# Fitting a nanobody to a general secretion pathway domain

A surface that mixes greasy side chains with charged and polar ones poses a chemical puzzle: a binder must cover the first without stranding the rest away from water or a hydrogen-bond partner. Our target, a general secretion pathway domain protein from Eubacteriales, presents such a mixture across helices, loops and a short strand.

Target sequence: MQCKLHYLDRAEVGEYIKTHLAYAGADHDIFSDNAVDEIFKFSSGAARMVNKVCTHCLIYGAQNNRNIIDDHMVKFVVQGELS

Starting nanobody: QVQLQESGGGLVQAGGSLRLSCAASGSISNIYLEGWYRQAPGKEREFVAGIDRLGDELYADSVKGRFTISRDNDTVYLQMNSLKPEDTAVYYCAAIRVSRSGSGYIYLYWGQGTQVTVSS

Predicted starting complex, target first:
Amino acid sequence: MQCKLHYLDRAEVGEYIKTHLAYAGADHDIFSDNAVDEIFKFSSGAARMVNKVCTHCLIYGAQNNRNIIDDHMVKFVVQGELS
Amino acid sequence: QVQLQESGGGLVQAGGSLRLSCAASGSISNIYLEGWYRQAPGKEREFVAGIDRLGDELYADSVKGRFTISRDNDTVYLQMNSLKPEDTAVYYCAAIRVSRSGSGYIYLYWGQGTQVTVSS
């Protein structure tokens, strides 16, 4: 029996990110709606790729004293770290 | 505050294995991700592997299939197999912490580093 890959739609990507950050204790949206859009575009909804982009964005944000990850930061991370 | 203590570095011949450990203490309930970075002489620090609170693992392409990250309670391990001379670097444990309140909701913590040297 072959395992099937499940892809998240845009709304599910947003909820995936929110749930993982809330589990870690966040009480606000760290990723803006536009950031989630960019993550969805790059990842095509693959959860492992979503997690990879988010992780690199959080590292970038921490290094640059940012509280919110916006779409410009996602684009920068994707081009620099994941391309 | 999160404190990270690395161990397990050393000298090994190419093709060999090492296992790095990172013990975390302090305010660890807010850690989103724990992982490993490395820095070779004259190069920028680069991501190696990470594991989140749900156990999802992430690897740099250069180490996929050779390195395995795992966690047991408050200790994160990096099993490094099939080591190559280009894996020679100082390896740093890292943690990303998210906070409920205050400014600076994303925090990055570093360990002191442990040297890994792979001889040919």

All structures and binding effects here are predicted by computer, not measured at the bench. Numbering runs sequentially along each chain, with no antibody scheme. Each design mutates the best so far, called the template.

1. V98L/G104R/Y105W changes the nanobody's third binding loop, CDR3. Val98 rests on target Ala24, Ala26 and Ile30, while Tyr105 meets target Asn67 and Gly104 grazes it. Predicted binding is stronger, and this becomes the template. Leu98 adds target Leu21, Arg104 hydrogen-bonds to target Asn65 and the Ala62 backbone, and Trp105 covers target His28, Asn67 and Ile68. Larger side chains plausibly fill the site better, though the credit cannot be divided.

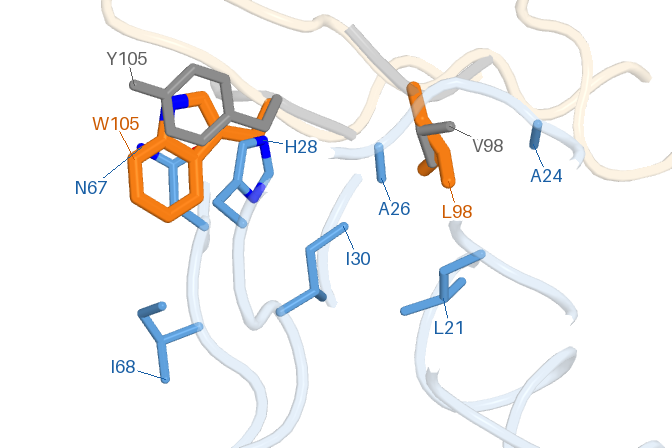
V98L and Y105W, old side chains gray and new ones orange, with target Leu21, His28, Ile30 and Asn67 in blue. Here and below, any dashes link polar atoms that lie close in one sampled model; the text goes by what most predictions agree on, which may be fewer bonds.

2. L54F/D56E/L58F alters CDR2. Binder Leu54 touches target His20 and Tyr23, binder Asp56 makes only glancing contact, and binder Leu58 lies on target Asn51, Lys52 and Thr55. The design underperforms in silico. Both phenylalanines keep the leucines' partners and Glu56 forms a salt bridge with target Arg48, but binder Arg104 loses its bond to target Ala62. No single culprit is evident.

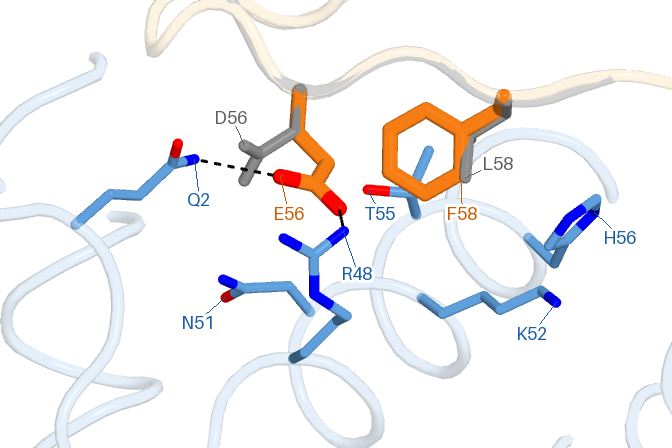
L58F and D56E near target Arg48, Lys52 and Thr55, with the old binder overlaid on the new pose.

3. L58I/R104D/L108Q replaces the same binder Leu58, along with Arg104, bonded to target Ala62 and Asn65, and Leu108, against target Gln63. Predicted binding is much weaker. No reliable pose emerges, so contacts cannot tell us whether the branching, charge reversal or added polarity is responsible.

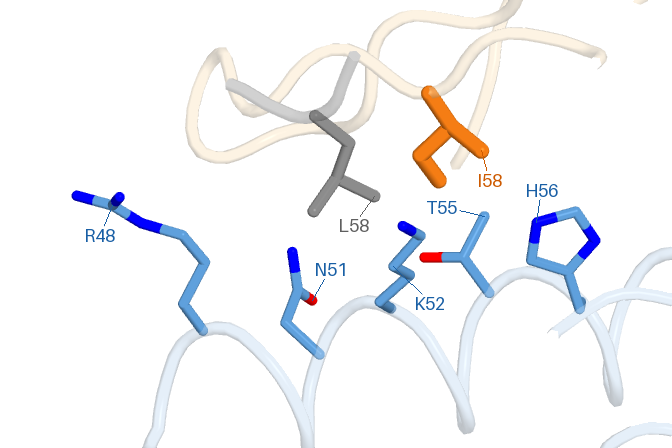
The L58I site with target Asn51, Lys52 and Thr55.

4. L58F/R97S changes binder Leu58, on target Asn51, Lys52 and Thr55, and binder Arg97, which has no lasting target contact. It ranks far higher and becomes the template. Phe58 spans target Lys52, Thr55, His56 and Ile59, and binder Tyr32 gains a hydrogen bond to target Thr55. A broad ring may suit this helix face, but Ser97, still out of contact, could contribute by reshaping CDR3.

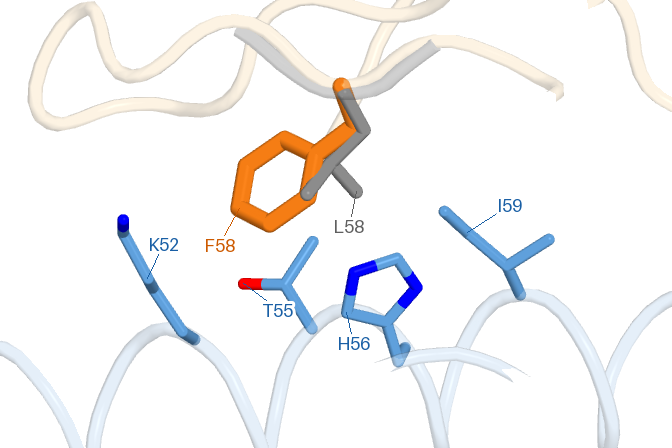
L58F against target Lys52, Thr55, His56 and Ile59, with the old binder superposed on the new pose.

5. I106S swaps out a CDR3 isoleucine nestled among target Ile30, Leu58, Gly61, Ala62 and Ile69. The mutation is expected to hurt badly. Ser106 holds no stable contact, and binder Leu98 and Ser103 lose their backbone hydrogen bonds. Serine is probably too small and polar for this hydrophobic patch.

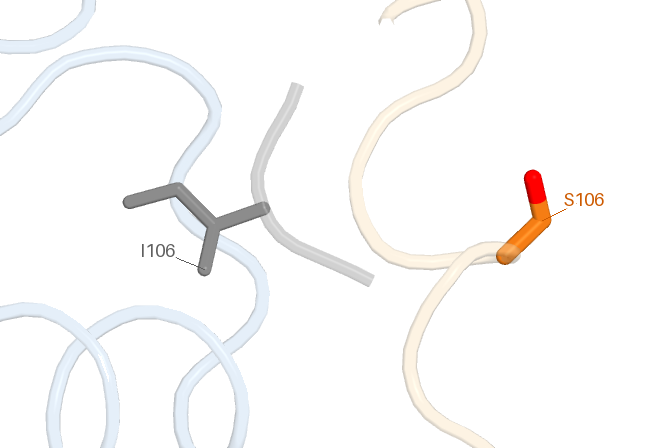
I106S, with the old binder overlaid on the new pose.

6. L54F stands alone this time, replacing a leucine that now touches target Asn51. It outperforms the template in silico and is carried forward. Phe54 reaches target His20 as well as Asn51, and binder Asp52 settles against target Thr55. The ring likely helps by bridging two helices.

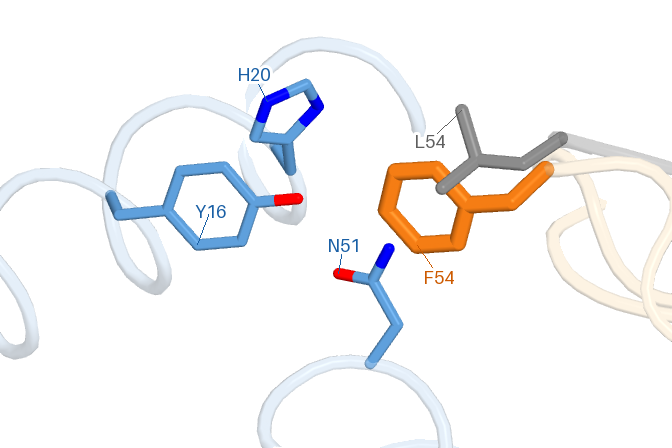
L54F beside target Tyr16, His20 and Asn51.

7. F58I/L98V/S99T changes Phe58, on target Lys52, Thr55 and His56; Leu98, among target Leu21, Ala24, Ala26, Ile30 and Leu58; and the lightly engaged Ser99. Predicted binding is reduced. Ile58 keeps only target Thr55, while Val98 loses target Ile30 and a backbone hydrogen bond with Ala24. A new bond from Thr99 to the backbone of target Gly25 apparently cannot repay the lost packing.

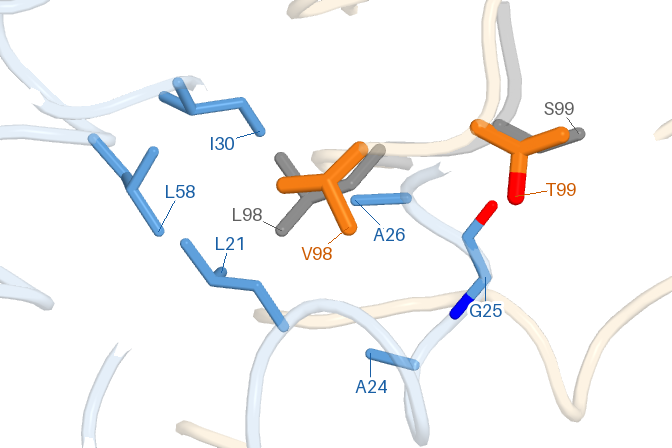
L98V and S99T with target Ala24, Gly25 and Ile30.

8. D52N/S103G alters two hydrogen-bonding residues: Asp52 bonds to target Thr55, and the Ser103 backbone to target Asn67. The design ranks far lower. Both bonds survive, so the contacts do not explain the drop.

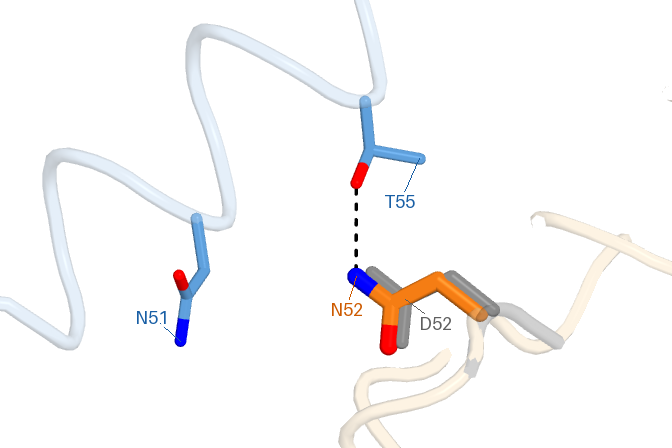
D52N near target Asn51 and Thr55.

9. Y32L replaces the CDR1 tyrosine that lies against target Ala24, Thr55 and Leu58 and hydrogen-bonds to Thr55. Predicted binding falls sharply, and the nanobody cannot be placed with confidence. Leucine lacks both ring and hydroxyl, and either might matter where greasy and polar partners meet.

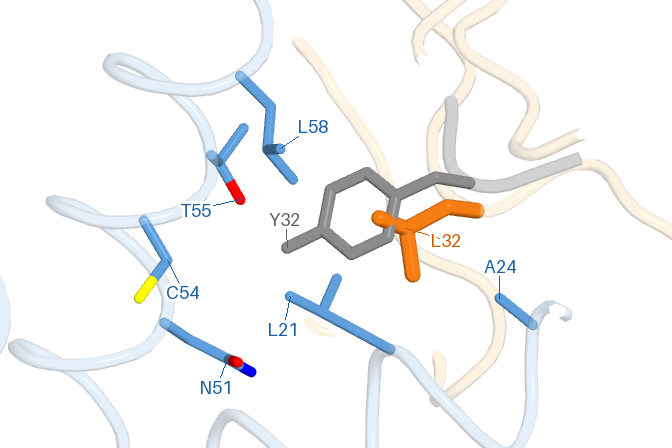
The Y32L site with target Ala24, Thr55 and Leu58.

10. D56E lengthens a CDR2 aspartate that only brushes target Arg48, Asn51 and Lys52. It underperforms in silico, even though Glu56 forms a salt bridge with Arg48. Perhaps the pair does not repay the cost of shedding water and fixing a flexible side chain. This mutation may also have held back design 2.

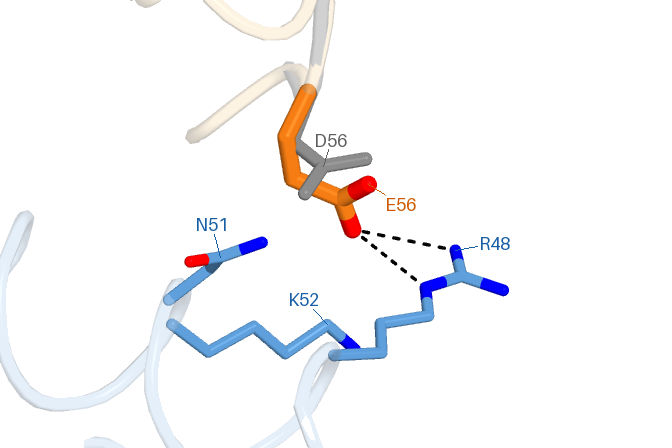
D56E facing target Arg48, Asn51 and Lys52.

11. N30S/D56E/S99A combines that mutation with changes to Asn30 and Ser99, both skimming target Ala24 and Gly25. Predicted binding is greatly reduced. The salt bridge returns, but binder Tyr32 and Leu98 lose their hold on target Ala24, backbone hydrogen bond included. The peripheral residues may help position these neighbors.

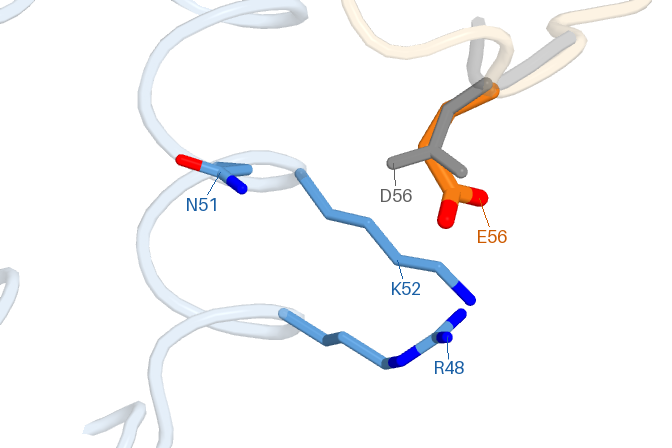
D56E with target Arg48, Asn51 and Lys52.

12. S29R puts a long, charged side chain in CDR1, where serine scarcely reaches target Tyr23. Predicted binding is essentially unchanged, and the template stays. Arg29 is no more engaged, presumably remaining in water.

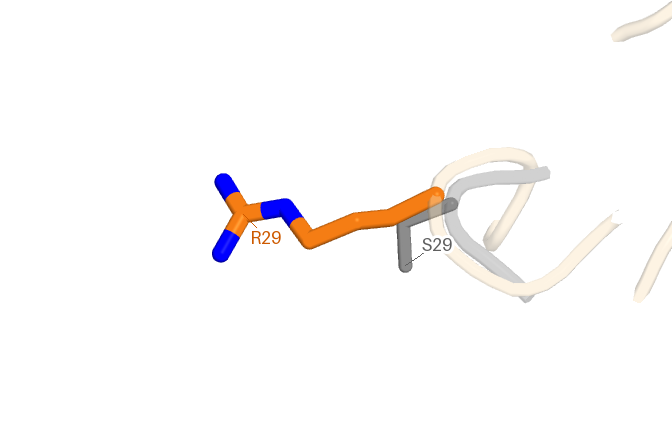
Close-up of S29R.

13. D52N/D56E changes Asp52, bonded to target Thr55, and Asp56, at the fringe of target Arg48, Asn51 and Lys52. The pair ranks lower. Asn52 keeps the hydrogen bond but loses its packing on Thr55, and Glu56 forms no salt bridge. Since D56E alone is also unfavorable, the share due to D52N is unclear.

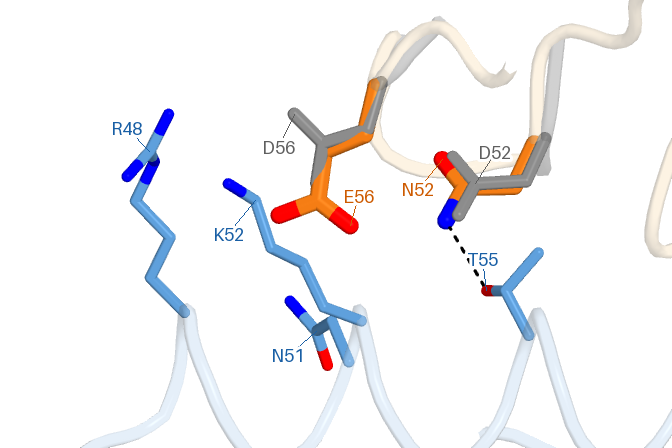
D52N and D56E near target Arg48, Lys52 and Thr55.

14. S103G removes the side chain from a CDR3 residue whose backbone bonds to target Asn67. It ranks about level with the template, which is retained. Glycine makes the same bond, suggesting that the side chain is dispensable and that design 8 suffers from D52N or from the combination.

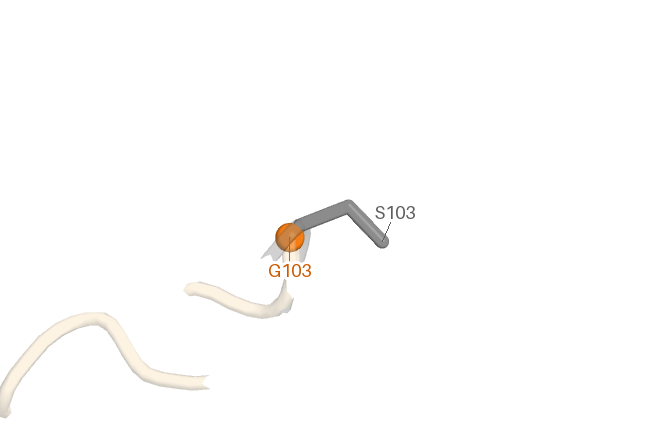
Close-up of S103G.

15. N30G/F58I/L98V shrinks Asn30, on the margin by target Ala24 and Gly25; Phe58, on target Lys52, Thr55 and His56; and Leu98, in the hydrophobic patch. Predicted binding is weaker. Ile58 loses target Lys52, Val98 loses target Ile30 and the Ala24 backbone bond, and binder Tyr32 no longer hydrogen-bonds to target Thr55. The echo of design 7 implicates the shared mutations without separating them.

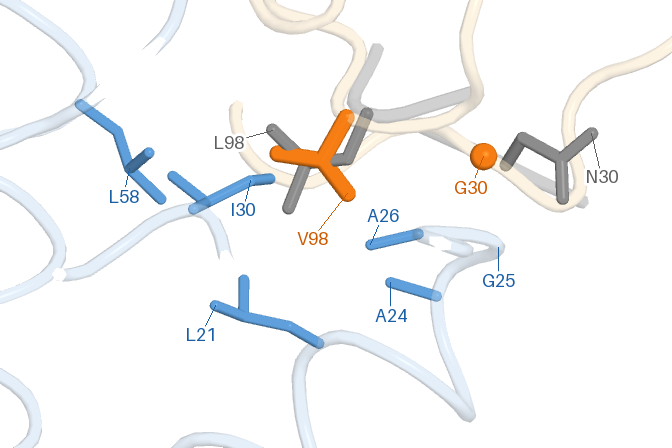
L98V and N30G with target Ala24, Gly25 and Ile30.

16. S29M/D56I/L98I makes two marginal contacts, Ser29 and Asp56, hydrophobic, and moves the branch point of the well-packed Leu98. This design underperforms by a wide margin in silico. Ile98 loses target Leu58 and the Ala24 backbone bond, while binder Tyr32 and Asp52 both lose hydrogen bonds to target Thr55. Like valine, isoleucine branches near the backbone and may fit position 98 poorly, though the other mutations could share the blame.

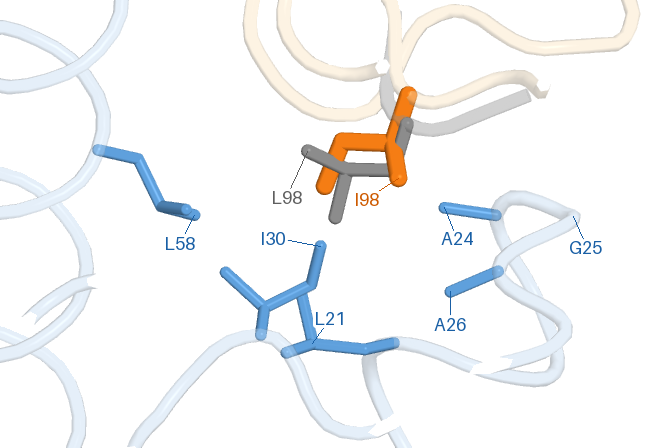
L98I among target Leu21, Ala24, Ile30 and Leu58.

17. L33T/F54Q/W105L replaces Leu33, on target Ile59; Phe54, on target His20 and Asn51; and Trp105, on target His28, Asn67 and Ile68. Together they are expected to hurt considerably. Thr33 shifts to target Thr55, Gln54 keeps only His20, and Leu105 only Asn67. Losing two broad aromatic surfaces is a likely cause, though binder Tyr32 also loses its bond to Thr55.

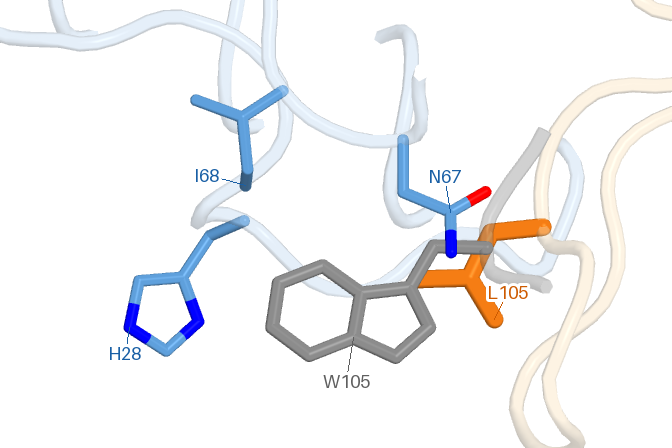
W105L beside target His28, Asn67 and Ile68.

The best overall is design 6, carrying L54F/L58F/R97S/V98L/G104R/Y105W. Its predicted binding is far stronger than the starting nanobody's, and its interface is modelled with confidence.

Final sequence: QVQLQESGGGLVQAGGSLRLSCAASGSISNIYLEGWYRQAPGKEREFVAGIDRFGDEFYADSVKGRFTISRDNDTVYLQMNSLKPEDTAVYYCAAISLSRSGSRWIYLYWGQGTQVTVSS

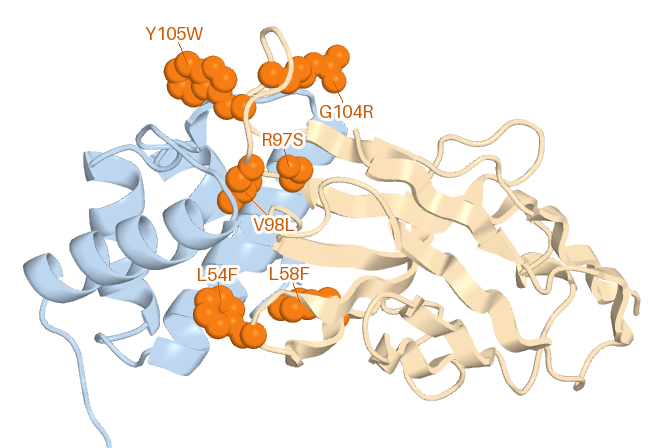
The final complex, target pale blue and binder pale orange, with side chains that differ from the start as orange spheres.

The predictions favor a binder that fills the hydrophobic patch around target Ile30 and Leu58, using leucine at binder position 98 and isoleucine at 106. Around that core they favor aromatics: binder Tyr32 bonding to target Thr55, Phe54 and Phe58 on the helices, and Trp105 over the strand. Single mutations support binder positions 32, 54 and 106, while evidence for the others comes from combinations.

Polar contacts worth keeping include binder Asp52 with target Thr55, binder Arg104 with target Asn65, and backbone bonds to target Ala24 and Asn67. Binder positions 29 and 103 tolerate the substitutions tried alone. The predictions argue against shrinking the core side chains, branching near the backbone at binder positions 58 or 98, and lengthening binder Asp56 for a salt bridge, since an extra contact need not make a better design.